# Mutating a minibinder against the Vsr endonuclease

The target is the DNA mismatch endonuclease Vsr from Acidisoma cellulosilyticum.

Target sequence: MAAIRTGNTKPELAVRRALHARGFRYRLHVKALPGTPDLVMPGRRVAVFVHGCFWHGCLKCDRGIRRPKENAEFWAKKLTQNQARDSRNVVDLQALGWRVVTFWECDTRSKEKLESAIDGLQTFVRV

Starting binder: PFAGLTPYQFYKALEEYFVAKEIGLENDPNLPPEERRAYRAVRAAHEAGMSAEEMVEAFEELEQ

The predicted pose of the binder on its target:
Amino acid sequence: MAAIRTGNTKPELAVRRALHARGFRYRLHVKALPGTPDLVMPGRRVAVFVHGCFWHGCLKCDRGIRRPKENAEFWAKKLTQNQARDSRNVVDLQALGWRVVTFWECDTRSKEKLESAIDGLQTFVRV
Amino acid sequence: PFAGLTPYQFYKALEEYFVAKEIGLENDPNLPPEERRAYRAVRAAHEAGMSAEEMVEAFEELEQ
């Protein structure tokens, strides 16, 4: 699905800017890796995905939890397909020795949430 | 109808048109011009009778 190849999304840019401001170094959209992670930190073997909450099924916010009635079967099929692909990508990346971190769109909606999410990553990977 | 849209613009507009409005979440009123144009393209296609599935099929054919 074209949505899985939508690099440079608004939430992705927010995460990239926040990481850059903290001095993280990363590469973008490495196609050789399963799922083409939105960014990677090769020296730390960390792969990062930034997921749209609706399209990937975030469990924390209304965009991820609530489902529309119009075209309900289509939306359910797309969600199932996306989640299955996400799981396979995580498994495949871990099998290659990568650690996987996921940011959700809702984590980027306020400065406080974004800073908290980046603090968690920073602790995980050591600056 | 979707020519010139990036995948992100198209899928976000599809989400905003069919989903966010229906579940009571309003879209950002300060959307960039390209995101507003994408939203209008999806709305126009829906008003012309296209389902969400048909719109995705049409967009994905453009991306080939």
């Amino acid at each position: 699905m074209a949505a899985i190849r939508t690099g440079n999304t608004k939430p992705e840019l927010a995460v990239r800017r926040a990481l850059h401001a903290r001095g993280f170094r990363y590469r973008l959209h490495v196609k050789a890796l399963p799922g083409t992670p939105d960014l990677v930190m090769p020296g730390r073997r960390v792969a990062v995905f930034v997921h749209g909450c609706f399209w990937h099924g975030c469990l924390k916010c209304d965009r991820g939890i609530r489902r529309p009635k119009e075209n309900a079967e289509f939306w359910a099929k797309k969600l199932t397909q996306n989640q299955a692909r996400d799981s396979r990508n995580v498994v495949d990346l871990q099998a290659l020795g990568w650690r996987v971190v996921t940011f959700w769109e809702c984590d980027t909606r306020s400065k406080e949430k974004l800073e908290s999410a980046i603090d968690g990553l920073q602790t995980f990977v050591r600056v | 109808p979707f020519a010139g849209l990036t995948p992100y613009q198209f899928y976000k507009a599809l989400e905003e048109y069919f989903v966010a409005k229906e579940i009571g979440l309003e879209n950002d009123p300060n959307l960039p011009p390209e995101e507003r144009r994408a939203y209008r393209a999806v709305r126009a296609a829906h008003e012309a009778g296209m389902s969400a599935e048909e719109m995705v099929e049409a967009f994905e054919e453009l991306e080939q």

Every structure and effect described here is a computed prediction, not a measurement.

## Trial 1: D28Q

The binder's D28 sits in a loop and makes no lasting contact with the target. Grafting D28Q onto the starting design leaves its predicted grip about the same. Q28 is also out of contact, which probably explains why removing the charge matters little. The starting design remains the parent.

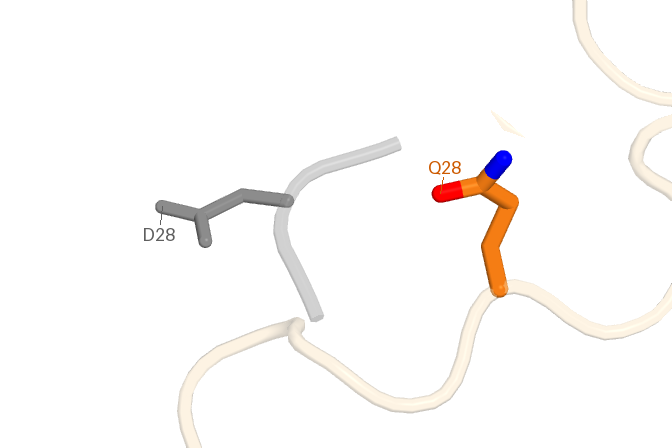
D28Q, with the old binder overlaid on the new pose and no target residue near enough to draw; close-ups show old side chains in gray, new ones in orange and target residues in blue. In every panel, a dashed line is a polar contact in that particular model; some don't hold up in repeat predictions, and the text doesn't count them.

## Trial 2: Y11M

Y11, in the binder's first helix, rests against target M1 and W55. Adding Y11M should make little difference to predicted binding. Methionine keeps the W55 contact and trades M1 for target I4, suggesting that a flexible nonpolar chain can stand in for the ring. The mutation is not kept.

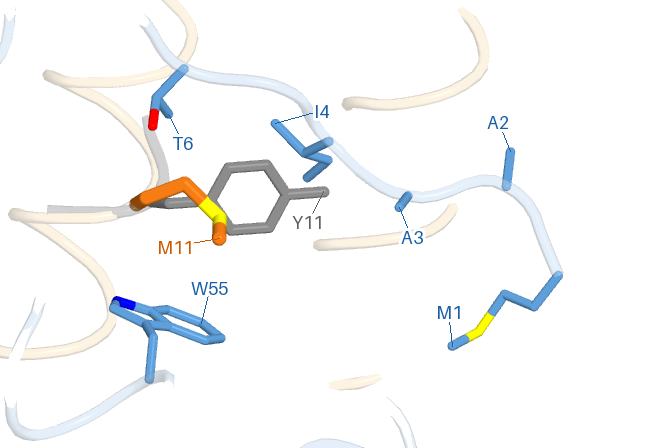
Y11M with target M1, I4 and W55 among the residues drawn.

## Trial 3: I23K

Further along helix 1, binder I23 leans on target R66. If I23K is applied, binding is predicted to go up. The lysine still lies against R66, now bringing two positive charges together, so the contacts do not explain the gain. This variant becomes the parent.

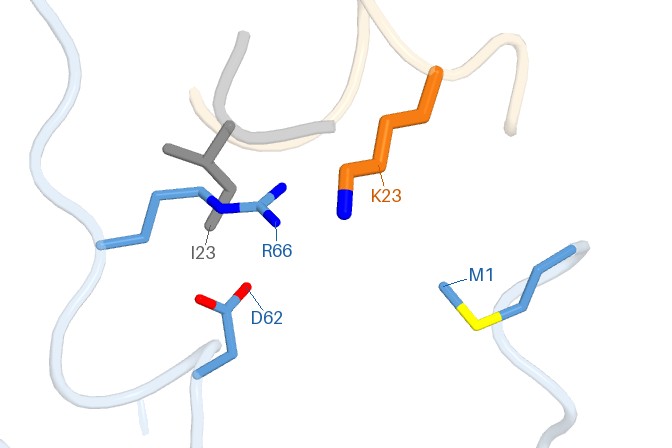
I23K near target D62 and R66, with the old binder overlaid on the new pose.

## Trial 4: E16F and F18A

In helix 1, binder E16 forms a salt bridge with target R63, while F18 touches target P68, E70 and W75. Per the model, E16F with F18A probably impairs recognition severely. F16 finds no stable partner, A18 keeps P68 and W75 but loses E70, and the binder shifts, giving up its H46 hydrogen bond to target E70. The lost bridge and the smaller nonpolar surface could each contribute. Both mutations are dropped.

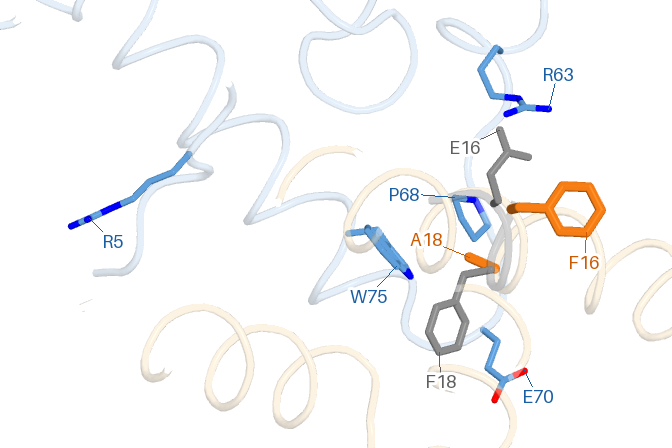
E16F and F18A with target R63, P68, E70 and W75.

## Trial 5: E15K

Binder E15, in helix 1, lies against target F54 and pairs with R63, though it is also near the like-charged target E105. With E15K installed, the design is expected to be a far inferior binder. The model cannot place it reliably. Reversing the charge plausibly turns attraction to R63 into repulsion, outweighing any benefit near E105. The parent stands.

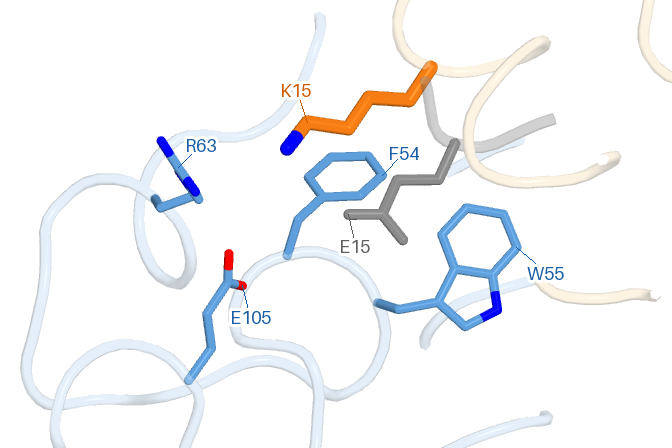
E15K with target F54, W55, R63 and E105.

## Trial 6: P7R and A52P

The parent's P7, in helix 1, has no regular target contact. Its A52, in helix 3, touches target F74 and W75 and makes a backbone hydrogen bond to N71. Grafting P7R and A52P onto the parent improves its predicted grip. R7 has no partner either, while P52 nestles against all three target residues without the hydrogen bond. Proline's compact ring may suit this aromatic patch, although neither mutation is tested alone. Both are carried forward.

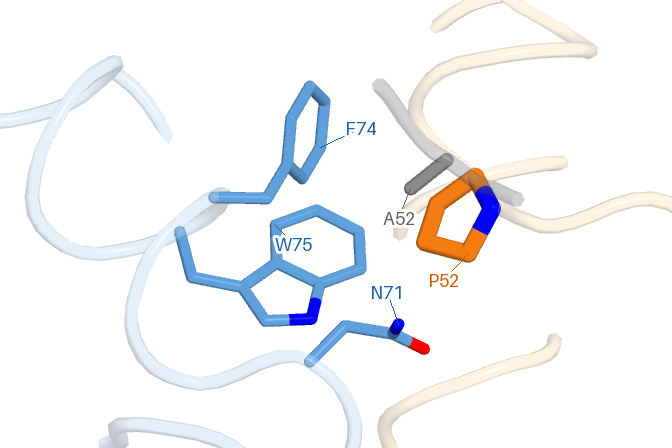
A52P with target N71, F74 and W75.

## Trial 7: K21F, E22Q and P52Y

In helix 1, binder K21 only grazes target E70, while E22 contacts target P68 and K69 and hydrogen-bonds to the K69 backbone. Binder P52 sits against target N71, F74 and W75. Adding K21F, E22Q and P52Y should make predicted binding much weaker. No dependable binding arrangement emerges. Tyrosine may be too bulky for position 52, but the other two mutations could share the blame. None is kept.

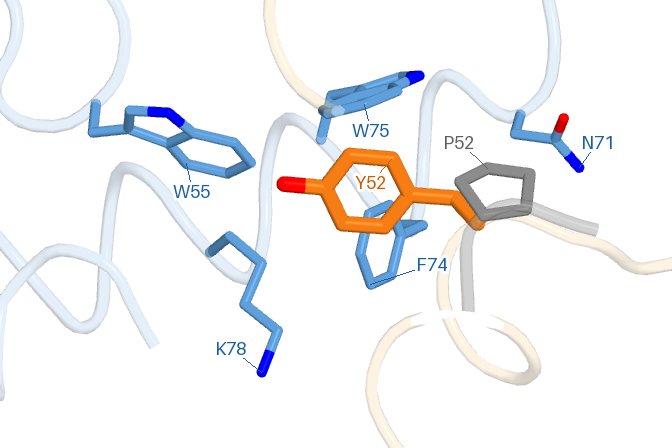
P52Y overlaid on the parent's pose, with target N71, F74, W75 and K78.

## Trial 8: K21R, K23I and V56D

Binder K21 skims target E70, K23 lies along target R66, and V56, in helix 3, touches target F74. If K21R, K23I and V56D are applied, binding is expected to rise.

The pose shifts. D56 keeps the F74 contact and adds a salt bridge to target K78. The restored I23 meets target R66, R67 and P68 and makes a backbone hydrogen bond to R66, while R21 has no steady partner. Binder L25 also reaches target D62 and R63. The new charge pair and wider loop contact may both help. Since lysine was favored at 23 earlier, the preference there may depend on the pose. This triple mutant becomes the parent.

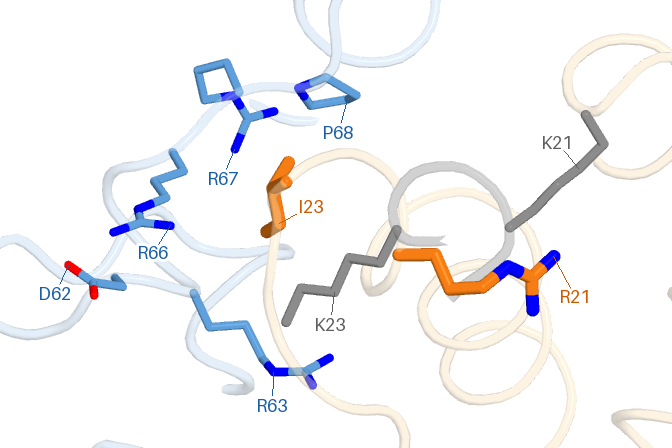
K23I and K21R with target D62, R63, R66, R67 and P68, the old binder overlaid on the new pose.

## Trial 9: Y8I and E22S

Binder Y8, early in helix 1, covers target K10 and P11. Binder E22 now touches target P68 and E70 and hydrogen-bonds to the E70 backbone. Per the model, Y8I with E22S probably damages recognition badly. I8 meets target T9 instead, S22 loses contact, and the binder moves, breaking its K12 salt bridge to target E105. Shortening side chains at two distant anchor points may destabilize the pose. The parent is retained.

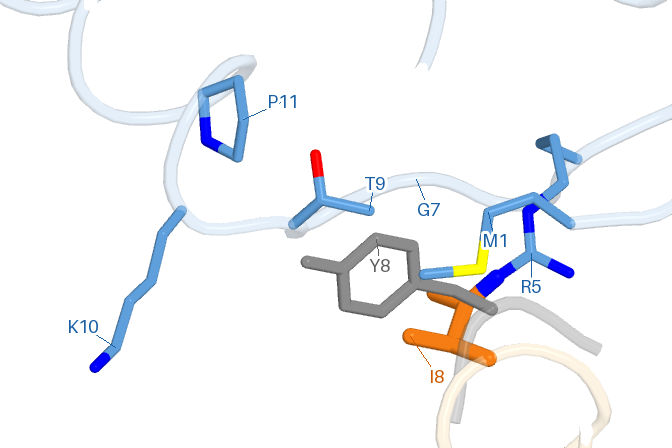
Y8I with target T9, K10 and P11 among the residues drawn.

## Trial 10: Y11D and K12Y

Binder Y11 rests on target W55 and shares a backbone hydrogen bond with it. Its neighbor K12 pairs with target E105, despite lying near the positive target R63. With Y11D and K12Y installed, the design is predicted to be an inferior binder. D11 preserves both W55 interactions, but Y12 engages nothing consistently. The missing salt bridge is a likely cause, although a charge beside tryptophan could also cost something. Neither mutation is kept.

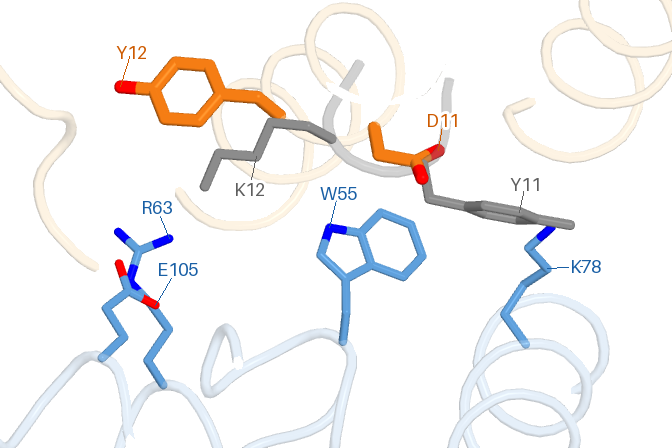
Y11D and K12Y with target W55, R63, K78 and E105.

## Trial 11: E15S, F18V and I23V

Binder E15 touches target F54 and W55 and pairs with R63. Binder F18 contacts target W75, and I23 spans target R66 to P68. Grafting E15S, F18V and I23V onto the parent greatly loosens its predicted grip. The model finds no convincing placement. All three side chains shrink and a charge disappears, so several supports along helix 1 may weaken together. The set is discarded.

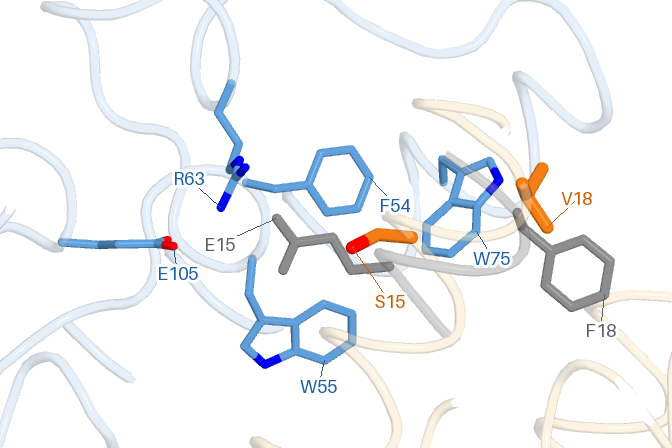
E15S and F18V with target F54, W55, R63 and W75.

## Trial 12: P52H

Binder P52 fits against target N71, F74 and W75. Adding P52H should make binding far weaker, according to the model. The complex is too uncertain for contacts to be read. This single mutation shows that position 52 is sensitive in its own right: alanine and proline are accommodated, whereas the larger, polar histidine probably does not fit. Proline stays.

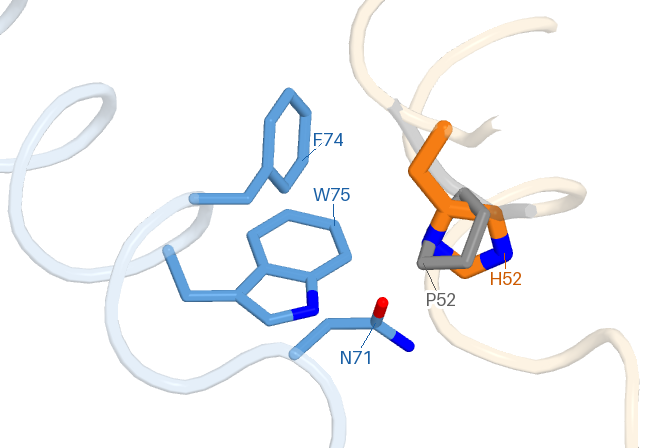
P52H with target N71, F74 and W75.

## Trial 13: E15V and E22Q

Binder E15 bridges to target R63 beside F54 and W55, and binder E22 holds the target loop at P68 and E70. If E15V and E22Q are applied, binding is predicted to fall sharply. No trustworthy pose results. Valine is nonpolar but cannot pair with R63, consistent with a need for the acid at 15, though E22Q may add to the loss. The parent is unchanged.

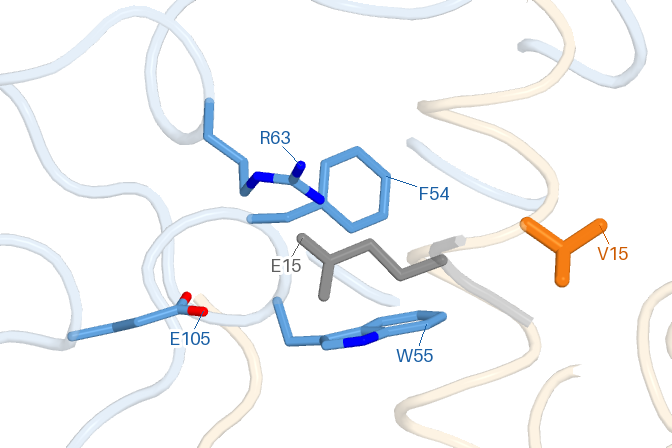
E15V overlaid on the parent's pose, with target F54, W55, R63 and E105.

## Trial 14: K12Q and E53L

Binder K12 makes its salt bridge to target E105, and binder E53, in helix 3, touches target F74. Per the model, K12Q with E53L probably impairs recognition. L53 still meets F74, but Q12 has no lasting contact, and binder Y11 and E26 lose their backbone hydrogen bonds to the target. As in trial 10, the decline accompanies loss of the E105 bridge, which implicates position 12 without isolating it. Both mutations are set aside.

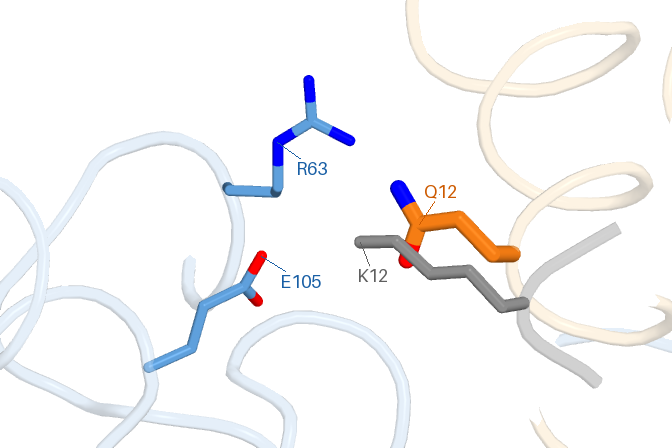
K12Q with target R63 and E105.

## Trial 15: V19A and P52E

Binder V19, in helix 1, contacts target F54, while P52 occupies the patch formed by target N71, F74 and W75. With V19A and P52E installed, the design is expected to be a much poorer binder. Its placement is unresolved. Alanine may leave a gap at F54, and glutamate brings extra length and charge to a largely aromatic surface; either could be responsible. The parent stays.

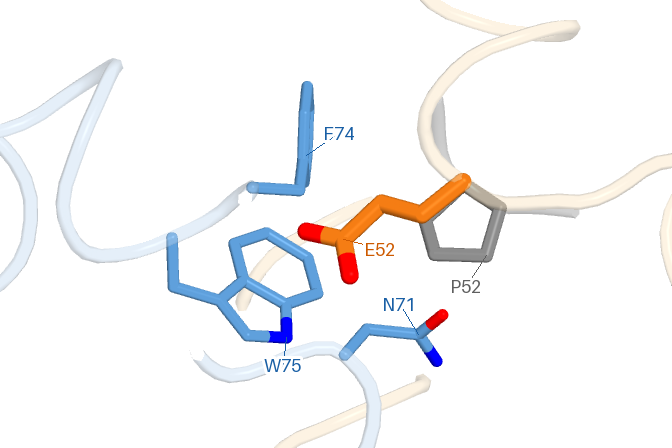
P52E overlaid on the parent's pose, with target N71, F74 and W75.

## Trial 16: I23L, N30D and D56A

Binder I23 contacts target R66 to P68, the binder's loop residue N30 makes a backbone hydrogen bond to target N8, and binder D56 meets target F74 and K78. Grafting I23L, N30D and D56A onto the parent loosens its predicted grip. L23 and D30 lose their contacts. A56 still touches F74, but the K78 salt bridges from binder positions 56 and 60 both vanish. Any of these losses could explain the decline, and the mutations are not kept.

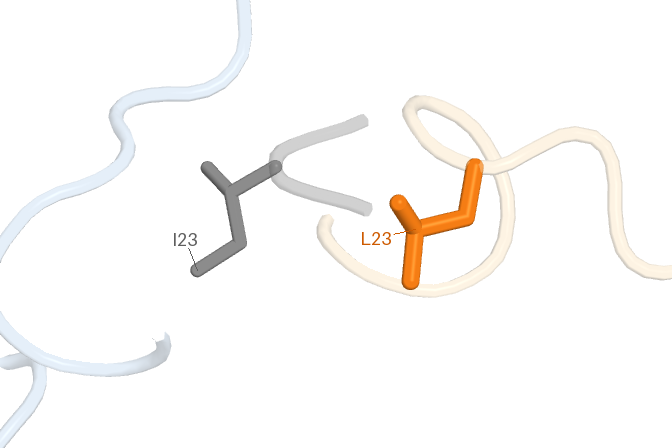
I23L, with the old binder overlaid on the new pose and no target residue near enough to draw.

## What this target wants from a binder

The best design comes from trial 8. It differs from the start by P7R, K21R, A52P and V56D, and is predicted to bind far better, with a confidently modelled interface.

Final binder: PFAGLTRYQFYKALEEYFVAREIGLENDPNLPPEERRAYRAVRAAHEAGMSPEEMDEAFEELEQ

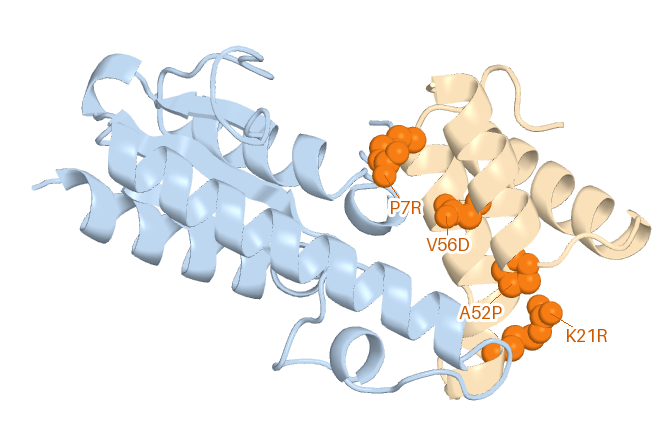
The final complex, with the target in pale blue, the binder in pale orange and side chains that differ from the start as orange spheres.

The predictions favor covering the target's aromatic residues while pairing with the charges around them. The clearest preferences are at binder positions 15 and 52, where single mutations greatly weaken predicted binding. Position 15 favors glutamate, which lies against target F54 and W55 and pairs with R63. Position 52 favors a compact, nonpolar residue against target N71, F74 and W75, with proline in the best design.

Evidence for the other positions comes mostly from combined mutations and is less certain. It favors a positive binder K12 for target E105, and acidic binder E16 and D56 for target R63 and K78. Binder Y8, F18 and V19 supply nonpolar surface to target P11, W75 and F54 respectively, while binder E22 and I23 hold the target loop from R66 to E70. Position 11 accepts tyrosine or methionine beside target W55, and position 28 tolerates glutamine.

The predictions argue against removing or reversing the charge at 15, placing larger or charged residues at 52, giving up the salt bridges to the target, and trimming the side chains that anchor helix 1.